The target was the transcriptional regulator MraZ from Actinomycetes.

Target sequence: MFLGTYNPKLDDKGRLTLPAKFREELAGGLMVTKGQDHSLAVYPREEFAARARKAAAISRSNPEARAFIRNLAASADEQRPDGHGRITISPGHREYAGLSKECVVIGSVDFLEIWDAEAWKQYQETTEDAFSAGQDVALDGLL

Starting minibinder sequence: SRDARRERLFEEVLRDMDFFAPFFAHLMRGRTEQEGVNLGMELLVNYFRDEHDLELTDDQKRVFRAVLRNIYREAERRQ

Predicted structure:
């Protein structure tokens, strides 16, 4: 289970140090893939593989669905954290997420998100505005 | 039993709908909400039937429709 917000830095070789509390869950291997809102998603390898197999089976009878799953699998980057808990973010993933030196790692329960720090700040401002303007009372009732 | 397998698979798939959300959003693009939700439901119903020999209950279908509708609306908001 991944919780919390962390502010690691991307080094000159494109490496990012994962939060120490998450390293055991990711030591067996992990997958970096494109996430929503131009973020990256990091799953434990077995968790990603199980979900990807299920998605592939759901998509079996639909050619467009199969093509989407194929592209998702092809863009995923398998790694193991090094002895210092670092992973290397590929140039393609860095470009997709617009990563600069300052990053944010967010626990999203079943996976991690990696954001450019400025992009995350802008996303939070936009999300808080929509949340505040939308359904504060409705959300309170649901919680 | 068959009922136990259906319930377990339903819970597994439901839990994983966040992972599937981009997949369903992509398939729904360019369709109305009703058309997109019906397409997503067809894939889920076929998955249970063809891969597992299971039939979703009416309540389970209702839950998946609600989730697919939310995926559609969120995707529209992001477009």
């Amino acid at each position: 289970m991944f919780l919390g917000t962390y502010n690691p830095k991307l080094d000159d070789k494109g490496r990012l140090t994962l939060p120490a509390k998450f390293r055991e869950e990711l030591a067996g291997g992990l997958m970096v893939t494109k996430g929503q809102d131009h973020s990256l998603a990091v799953y434990p390898r077995e968790e990603f593989a199980a979900r990807a197999r299920k998605a592939a089976a759901i998509s079996r009878s639909n050619p467009e669905a199969r093509a989407f799953i194929r592209n998702l699998a092809a863009s995923a980057d398998e790694q193991r954290p090094d002895g210092h808990g670092r992973i290397t973010i590929s140039p393609g993933h860095r470009e997709y997420a617009g990563l600069s030196k300052e990053c944010v790692v967010i626990g999203s329960v079943d996976f991690l998100e990696i954001w450019d720090a400025e992009a995350w700040k802008q996303y939070q401002e936009t999300t808080e505005d929509a949340f505040s303007a939308g359904q504060d009372v409705a959300l309170d009732g649901l919680l | 039993s068959r009922d136990a397998r259906r319930e377990r698979l339903f819970e597994e798939v439901l839990r994983d709908m966040d992972f599937f959300a981009p997949f369903f959003a992509h398939l729904m693009r360019g369709r109305t909400e009703q058309e997109g939700v019906n397409l997503g439901m067809e894939l889920l119903v076929n998955y249970f039937r063809d891969e597992h020999d299971l039939e979703l209950t009416d309540d389970q279908k209702r839950v998946f429709r609600a989730v697919l509708r939310n995926i559609y609306r969120e995707a529209e908001r992001r477009q």

All structures and outcomes described here were predicted by computation, and none was measured in an experiment.

## Variant 1

D16->E/E51->Q ranked lower than the starting design, which served as the first template. In binder helix 1, D16 had formed salt bridges with target R51 and K54, whereas the longer glutamate bridged only to K54. In helix 2, neutral Q51 still lay against target A57 but gave up the salt bridge to R60. Poorer pairing with these basic residues probably explained the decline.

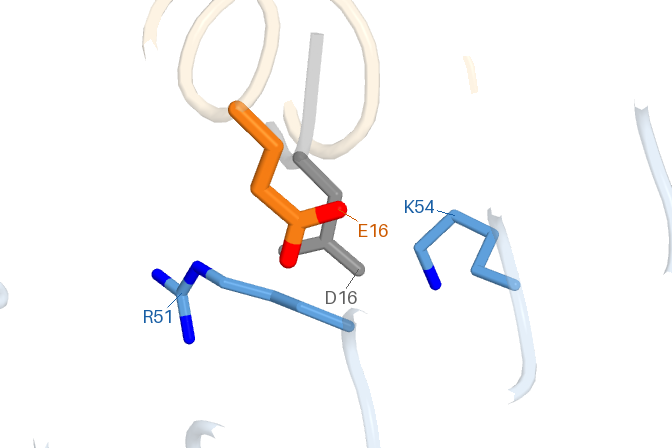
D16->E beside target R51 and K54, with the old side chain gray, the new one orange and target residues blue. Here and below, any dashes link polar atoms that lie close in one sampled model; the text follows the consensus of the predictions, so the two can differ.

## Variant 2

F19->I/E51->W was predicted to be very harmful. The template's F19, in helix 1, nestled among target Y43, F48, R51 and A52, while its E51 paired with target R60. The edits removed that aromatic ring and that charge together. The variant could not be placed reliably on the target, so its new contacts were unknown.

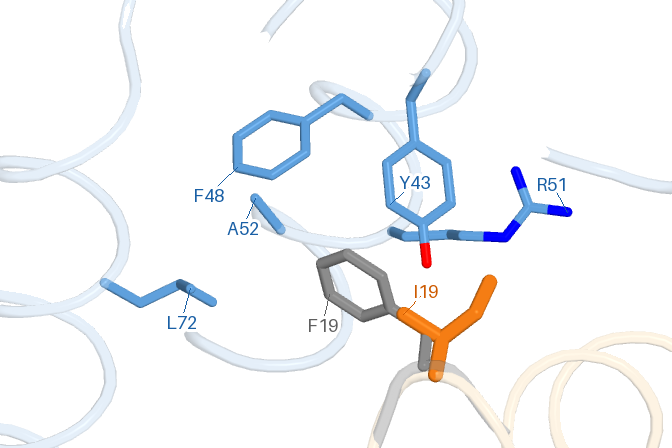
F19->I laid onto the template's pose, with target Y43, F48, R51, A52 and L72.

## Variant 3

The helix 1 edits P22->G/L27->V were predicted to be harmless but no improvement, and were not kept. Proline had rested on target Q36, which glycine only grazed. Valine retained leucine's contact with target A65 but not with E64, which instead formed a salt bridge with binder R31. That pairing may have offset the lost packing.

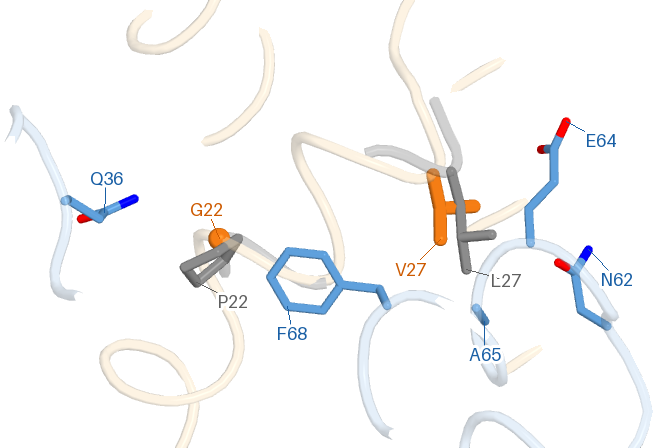
P22->G and L27->V near target Q36, E64, A65 and F68.

## Variant 4

With F20->Y/L43->F, the design ranked far lower. Y20, in helix 1, preserved phenylalanine's contacts with target K54, A55 and I58. In helix 2, L43 had only skimmed the target, but F43 pressed against its I58, S59, N62 and A65. Meanwhile binder F23 lost target I58, and binder L27 lost target E64 and A65. The new ring may have made its contacts at the expense of helix 1.

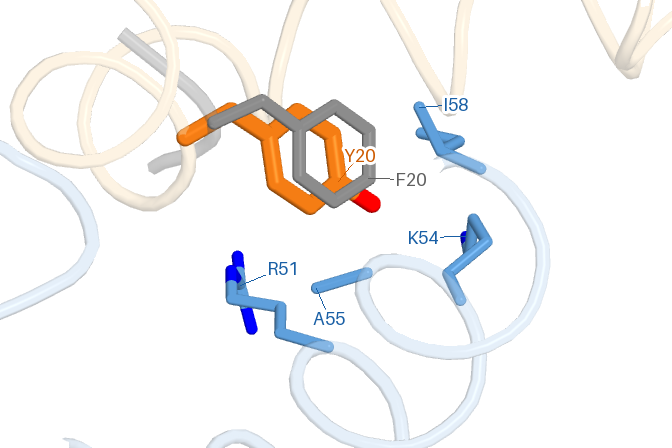
F20->Y with target R51, K54, A55 and I58.

## Variant 5

F19->Y/Y47->T ranked far below the template. One edit added a hydroxyl to the ring lodged beside target Y43 and F48, and the other removed the helix 2 ring that had covered target A57 and I58. Burying a polar group or uncovering a hydrophobic surface can be costly, but no dependable pose emerged to support either explanation.

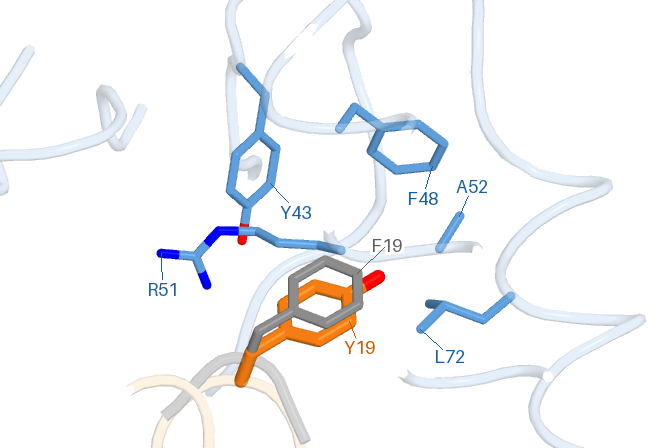
F19->Y among target Y43, F48, R51, A52 and L72.

## Variant 6

The prediction for L27->K/E51->Q was strongly harmful. Lysine exchanged leucine's packing against target E64 and A65 for a hydrogen bond to N62. Binder Q51 touched target R60 without the former salt bridge, and binder P22 and F23 lost hold of target Q36 and I58, respectively. The hydrogen bond apparently could not repay the lost packing and charge pairing.

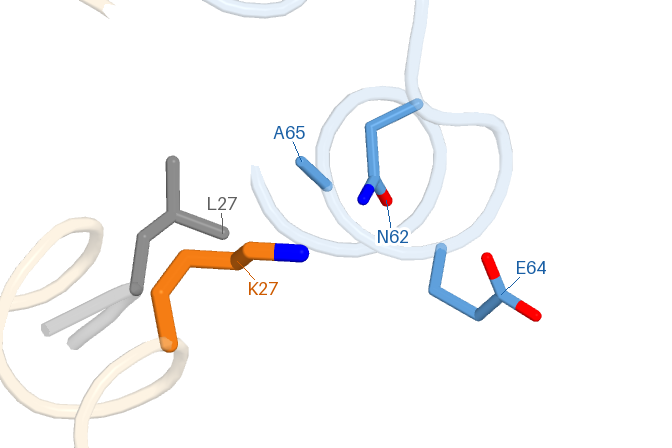
L27->K next to target N62, E64 and A65.

## Variant 7

D16->E/L43->V ranked much lower. As in variant 1, E16 kept the salt bridge to target K54 but not to R51, suggesting that the shorter aspartate suited this basic pair better. V43 sat more firmly on target I58 than leucine had, but binder L27 came away from target E64 and A65, and binder R78 lost its hydrogen bond to target Q36. Either edit could have contributed.

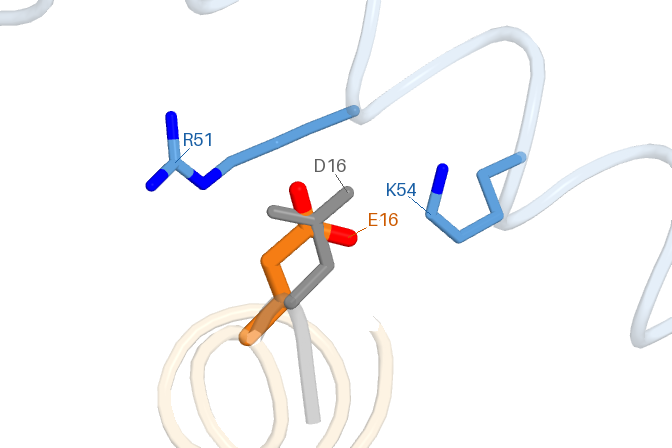
D16->E alongside target R51 and K54.

## Variant 8

V13->I/F20->Y ranked about level with the template, which was retained. In helix 1, isoleucine leaned on target K54, which valine had scarcely reached. Y20 held target K54 and A55 but not I58, and binder D16 lost its salt bridge to K54. Tyrosine was thus tolerable here, hinting that L43->F had been the more damaging edit in variant 4.

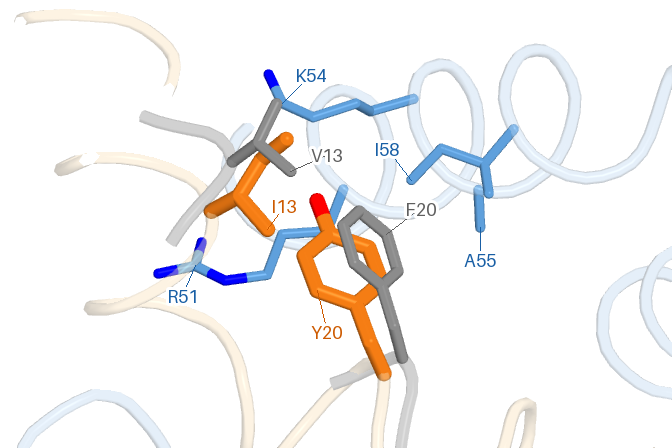
V13->I and F20->Y with target R51, K54, A55 and I58.

## Variant 9

F19->S/F23->I was predicted to be harmless, with no gain to carry forward. Serine abandoned the pocket at target Y43 and F48 and only brushed R51. Further along helix 1, F23 had contacted target I58, S59, A65, F68 and I69, whereas isoleucine met A55, F68 and I69. Binder P22 gained target F68, and binder R31 paired with target E64. These adjustments may have compensated, although the contacts did not fully explain why losing F19 cost so little.

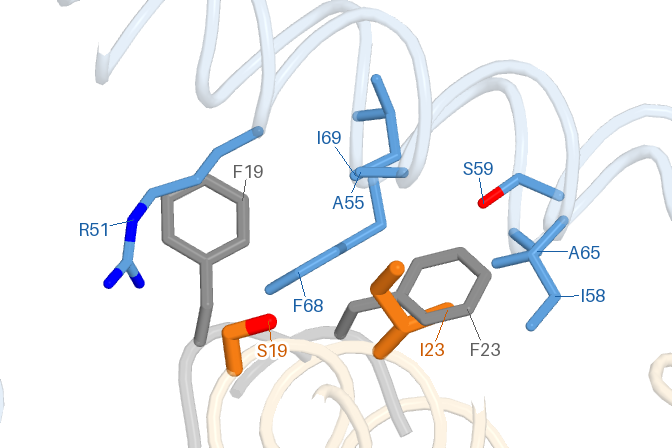
F19->S and F23->I near target R51, A55, I58, F68 and I69.

## Variant 10

L27->N/L43->W lowered the ranking. Polar asparagine made only glancing contact with target E64 and F68, in place of leucine's packing on E64 and A65. Tryptophan extended from binder position 43 onto target N62 and A65, where leucine had made little or no contact. As in variant 4, a large ring added packing here without yielding a better design, though its own effect was not isolated.

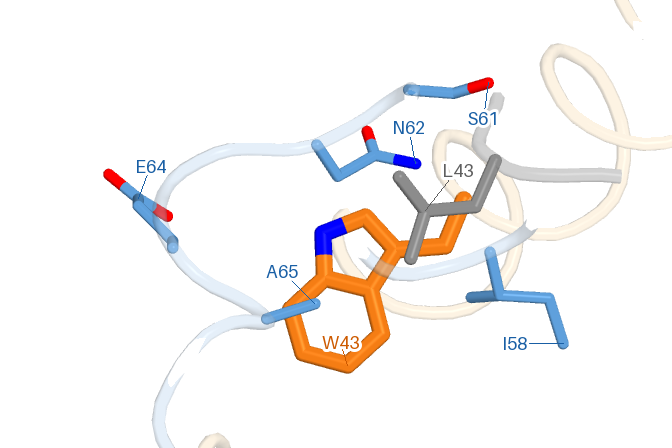
L43->W beside target I58, S61, N62, E64 and A65.

## Variant 11

Together, F19->A/F20->W were predicted to be harmful. Alanine was too short to fill the site at target Y43 and F48, and tryptophan kept target K54 and I58 but lost A55. Binder D16 also lost its salt bridge to target R51. Since variant 9 had tolerated both a small residue at 19 and the loss of that bridge, the accompanying edit probably made the difference.

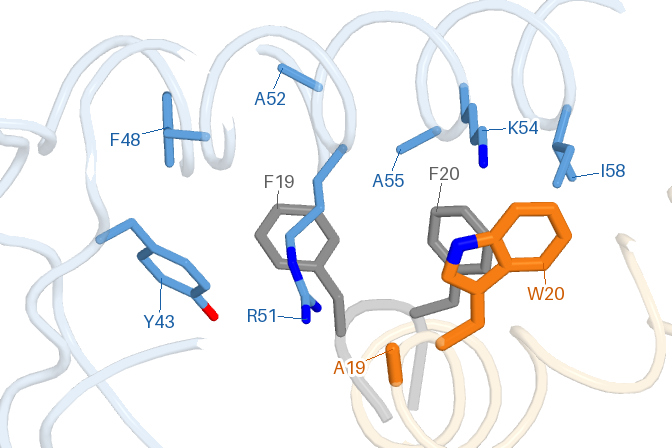
F19->A and F20->W with target Y43, F48, R51, K54, A55 and I58.

## Variant 12

F23->M/H26->A ranked higher and became the new template. Methionine reached the same target residues as phenylalanine (I58, S59, A65, F68 and I69), and alanine, a helical turn away, kept histidine's contact with F68. The differences lay nearby: binder P22 gained target F68, binder L43 gained target I58, and binder R31 bridged to target E64, while binder L27 loosened from E64 and A65. A flexible hydrophobic chain with a smaller neighbor may have let the helix settle better, but neither edit could be credited alone.

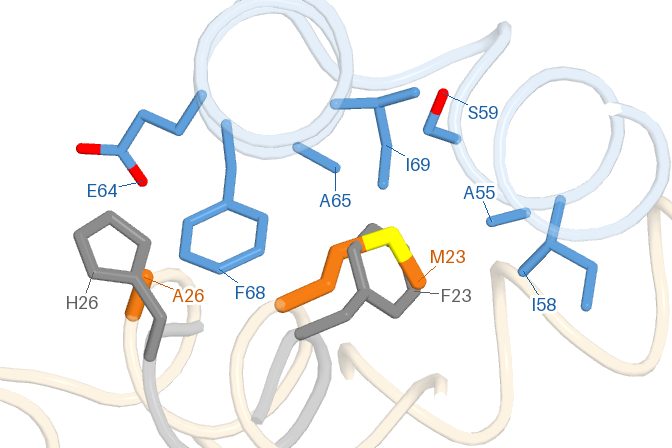
F23->M and H26->A against target I58, S59, A65, F68 and I69.

## Variant 13

A21->R/N70->D left the ranking essentially unchanged and was not adopted. Binder A21, in helix 1, had only grazed target Q36, and arginine found no lasting partner. Position 70, in helix 3, had no stable target contact before or after. Binder M23 lost target S59 and binder L43 lost target I58, but the new charges presumably lay too far outside the interface to matter much.

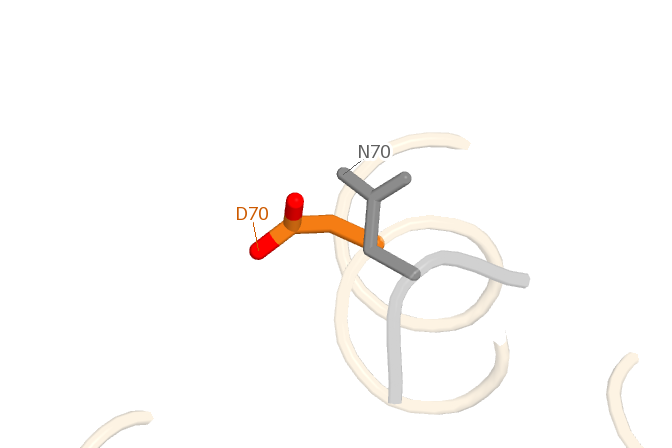
N70->D, with no target residue near enough to be drawn.

## Variant 14

L27->A/N70->D was predicted to be helpful, and both edits joined M23 and A26 in the template. Like the leucine it replaced, A27 only skimmed the target around N62 and E64, and D70 made no steady contact. However, binder M23 gained target A55 and binder F24 gained target I58. Binder A26, R31 and L43 lost their respective contacts with target F68, E64 and I58. Because N70->D had also appeared in the neutral variant 13, L27->A was the likelier cause, perhaps by making room for helix 1 to seat more closely.

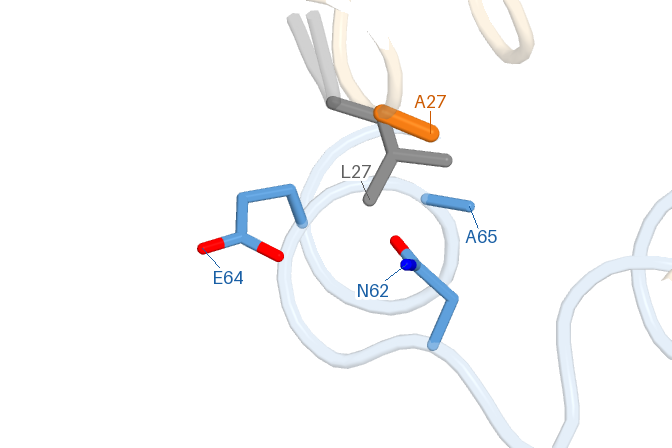
L27->A near target N62, E64 and A65.

## Variant 15

M23->F/A27->L, which restored the starting residues at both positions, ranked far lower than the updated template. Leucine regained target E64 and A65, but phenylalanine lacked methionine's contact with target A55. Binder F19, P22 and F24 also lost target A52, F68 and I58, respectively. This supported the idea that M23 and A27, as a pair, improved the fit along much of helix 1.

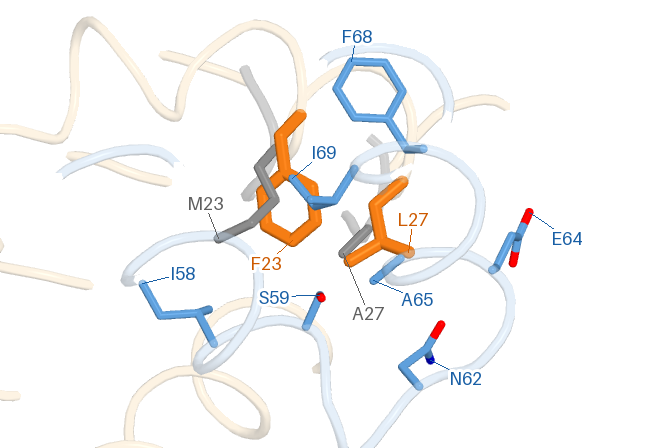
M23->F and A27->L with target I58, S59, E64, A65, F68 and I69.

## Variant 16

The edits P22->D/L44->E were predicted to be harmful. Aspartate kept proline's contact with target F68 but not with Q36. In helix 2, L44 had lain against target I58, which glutamate hardly touched. Both edits put a carboxylate beside a hydrophobic target side chain, where it would probably shed water without gaining a charged partner.

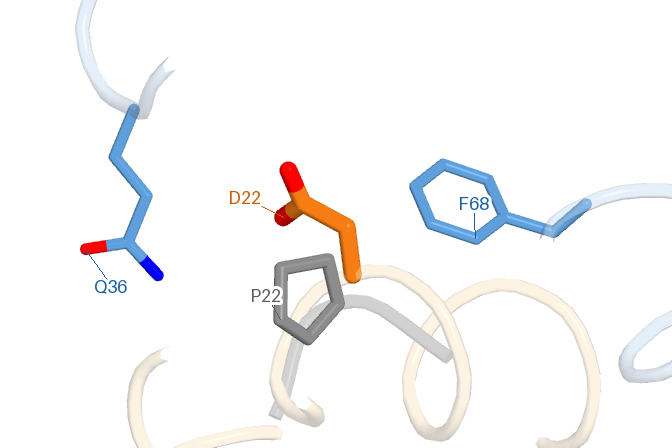
P22->D beside target Q36 and F68.

## Variant 17

The ranking fell sharply with F24->W/L43->F. Each larger side chain kept its predecessor's partner, target I58 for binder position 24 and target N62 for position 43. Yet binder M23 and L44 both lost contact with I58. The added bulk may have disrupted the hydrophobic cluster that helices 1 and 2 formed around this target residue.

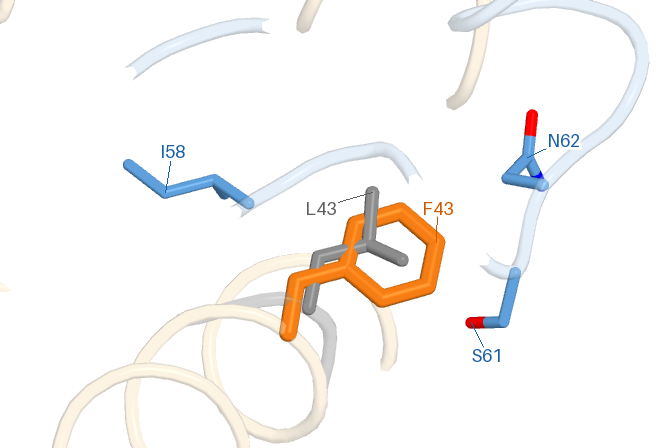
L43->F near target I58, S61 and N62.

## Variant 18

P22->K/F24->Y was predicted to be highly harmful. Lysine retained target F68 but lost Q36, and tyrosine stayed on target I58. Elsewhere, binder F19 lost target A52, binder F20 shifted from target I58 toward R51, and binder R15 approached that same positively charged R51. A long charged chain and an extra hydroxyl may together have nudged helix 1 out of its favored position.

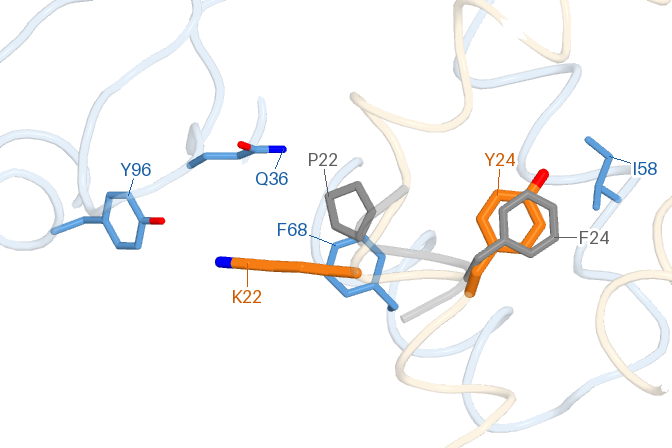
P22->K and F24->Y with target Q36, I58, F68 and Y96.

## Variant 19

F19->H/P22->A ranked far beneath the template. Histidine formed a hydrogen bond to target Y43 and touched R51 and F111, but surrendered phenylalanine's contacts with F48, A52 and L72. Alanine kept target F68 and lost Q36. As in variant 6, a new hydrogen bond seemed a poor exchange for packing, although the effects of the two edits could not be separated.

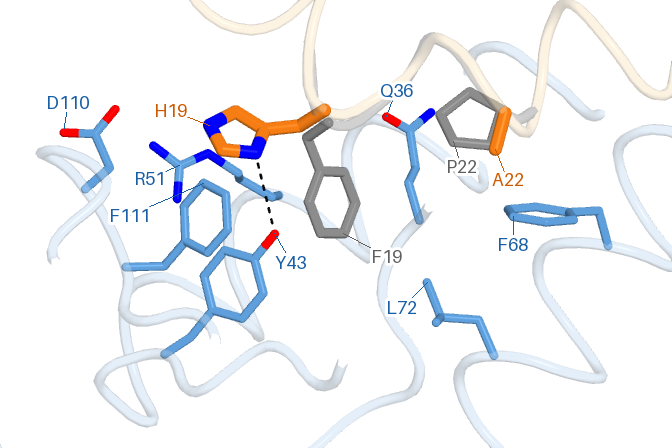
F19->H and P22->A near target Q36, Y43, R51, F68, L72 and F111.

## What the predictions favored

The best design was variant 14, which carried F23->M/H26->A/L27->A/N70->D. It ranked far higher than the start, and its interface was predicted with confidence.

Final sequence: SRDARRERLFEEVLRDMDFFAPMFAAAMRGRTEQEGVNLGMELLVNYFRDEHDLELTDDQKRVFRAVLRDIYREAERRQ

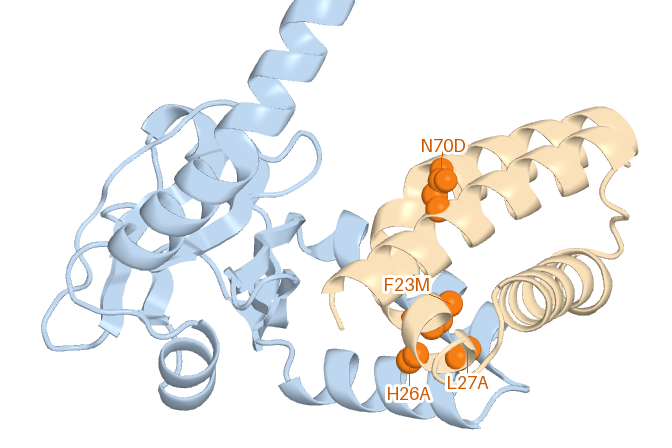
The whole final complex, with the target pale blue, the binder pale orange and side chains that differ from the start as orange spheres.

The predictions favored a hydrophobic binder face centered on flexible M23, which lay against target A55, I58, S59, A65, F68 and I69, with small alanines nearby at binder positions 26 and 27. Binder F20, F24, L44 and Y47 surrounded target I58, and binder P22 spanned target Q36 and F68. Binder F19 filled the site lined by target Y43, F48, A52 and L72. Most variants that replaced it ranked lower, although serine was tolerated alongside F23->I.

Around this core, the favored design matched the target's charges. Binder E12 and D16 paired with target K54, D16 also with target R51, binder E51 with target R60, and binder R78 with target D37.

Because edits came in pairs, the warnings applied to combinations more firmly than to single residues. The predictions disfavored variants that lengthened binder D16, removed the charge of E51, replaced L43, enlarged F24, shortened Y47, put charges at 22 or 44, or made position 27 polar. Extra bulk and new hydrogen bonds brought no improvement, whereas the gains came with slimmer side chains on helix 1 and with the salt bridges of E12, D16 and E51 intact.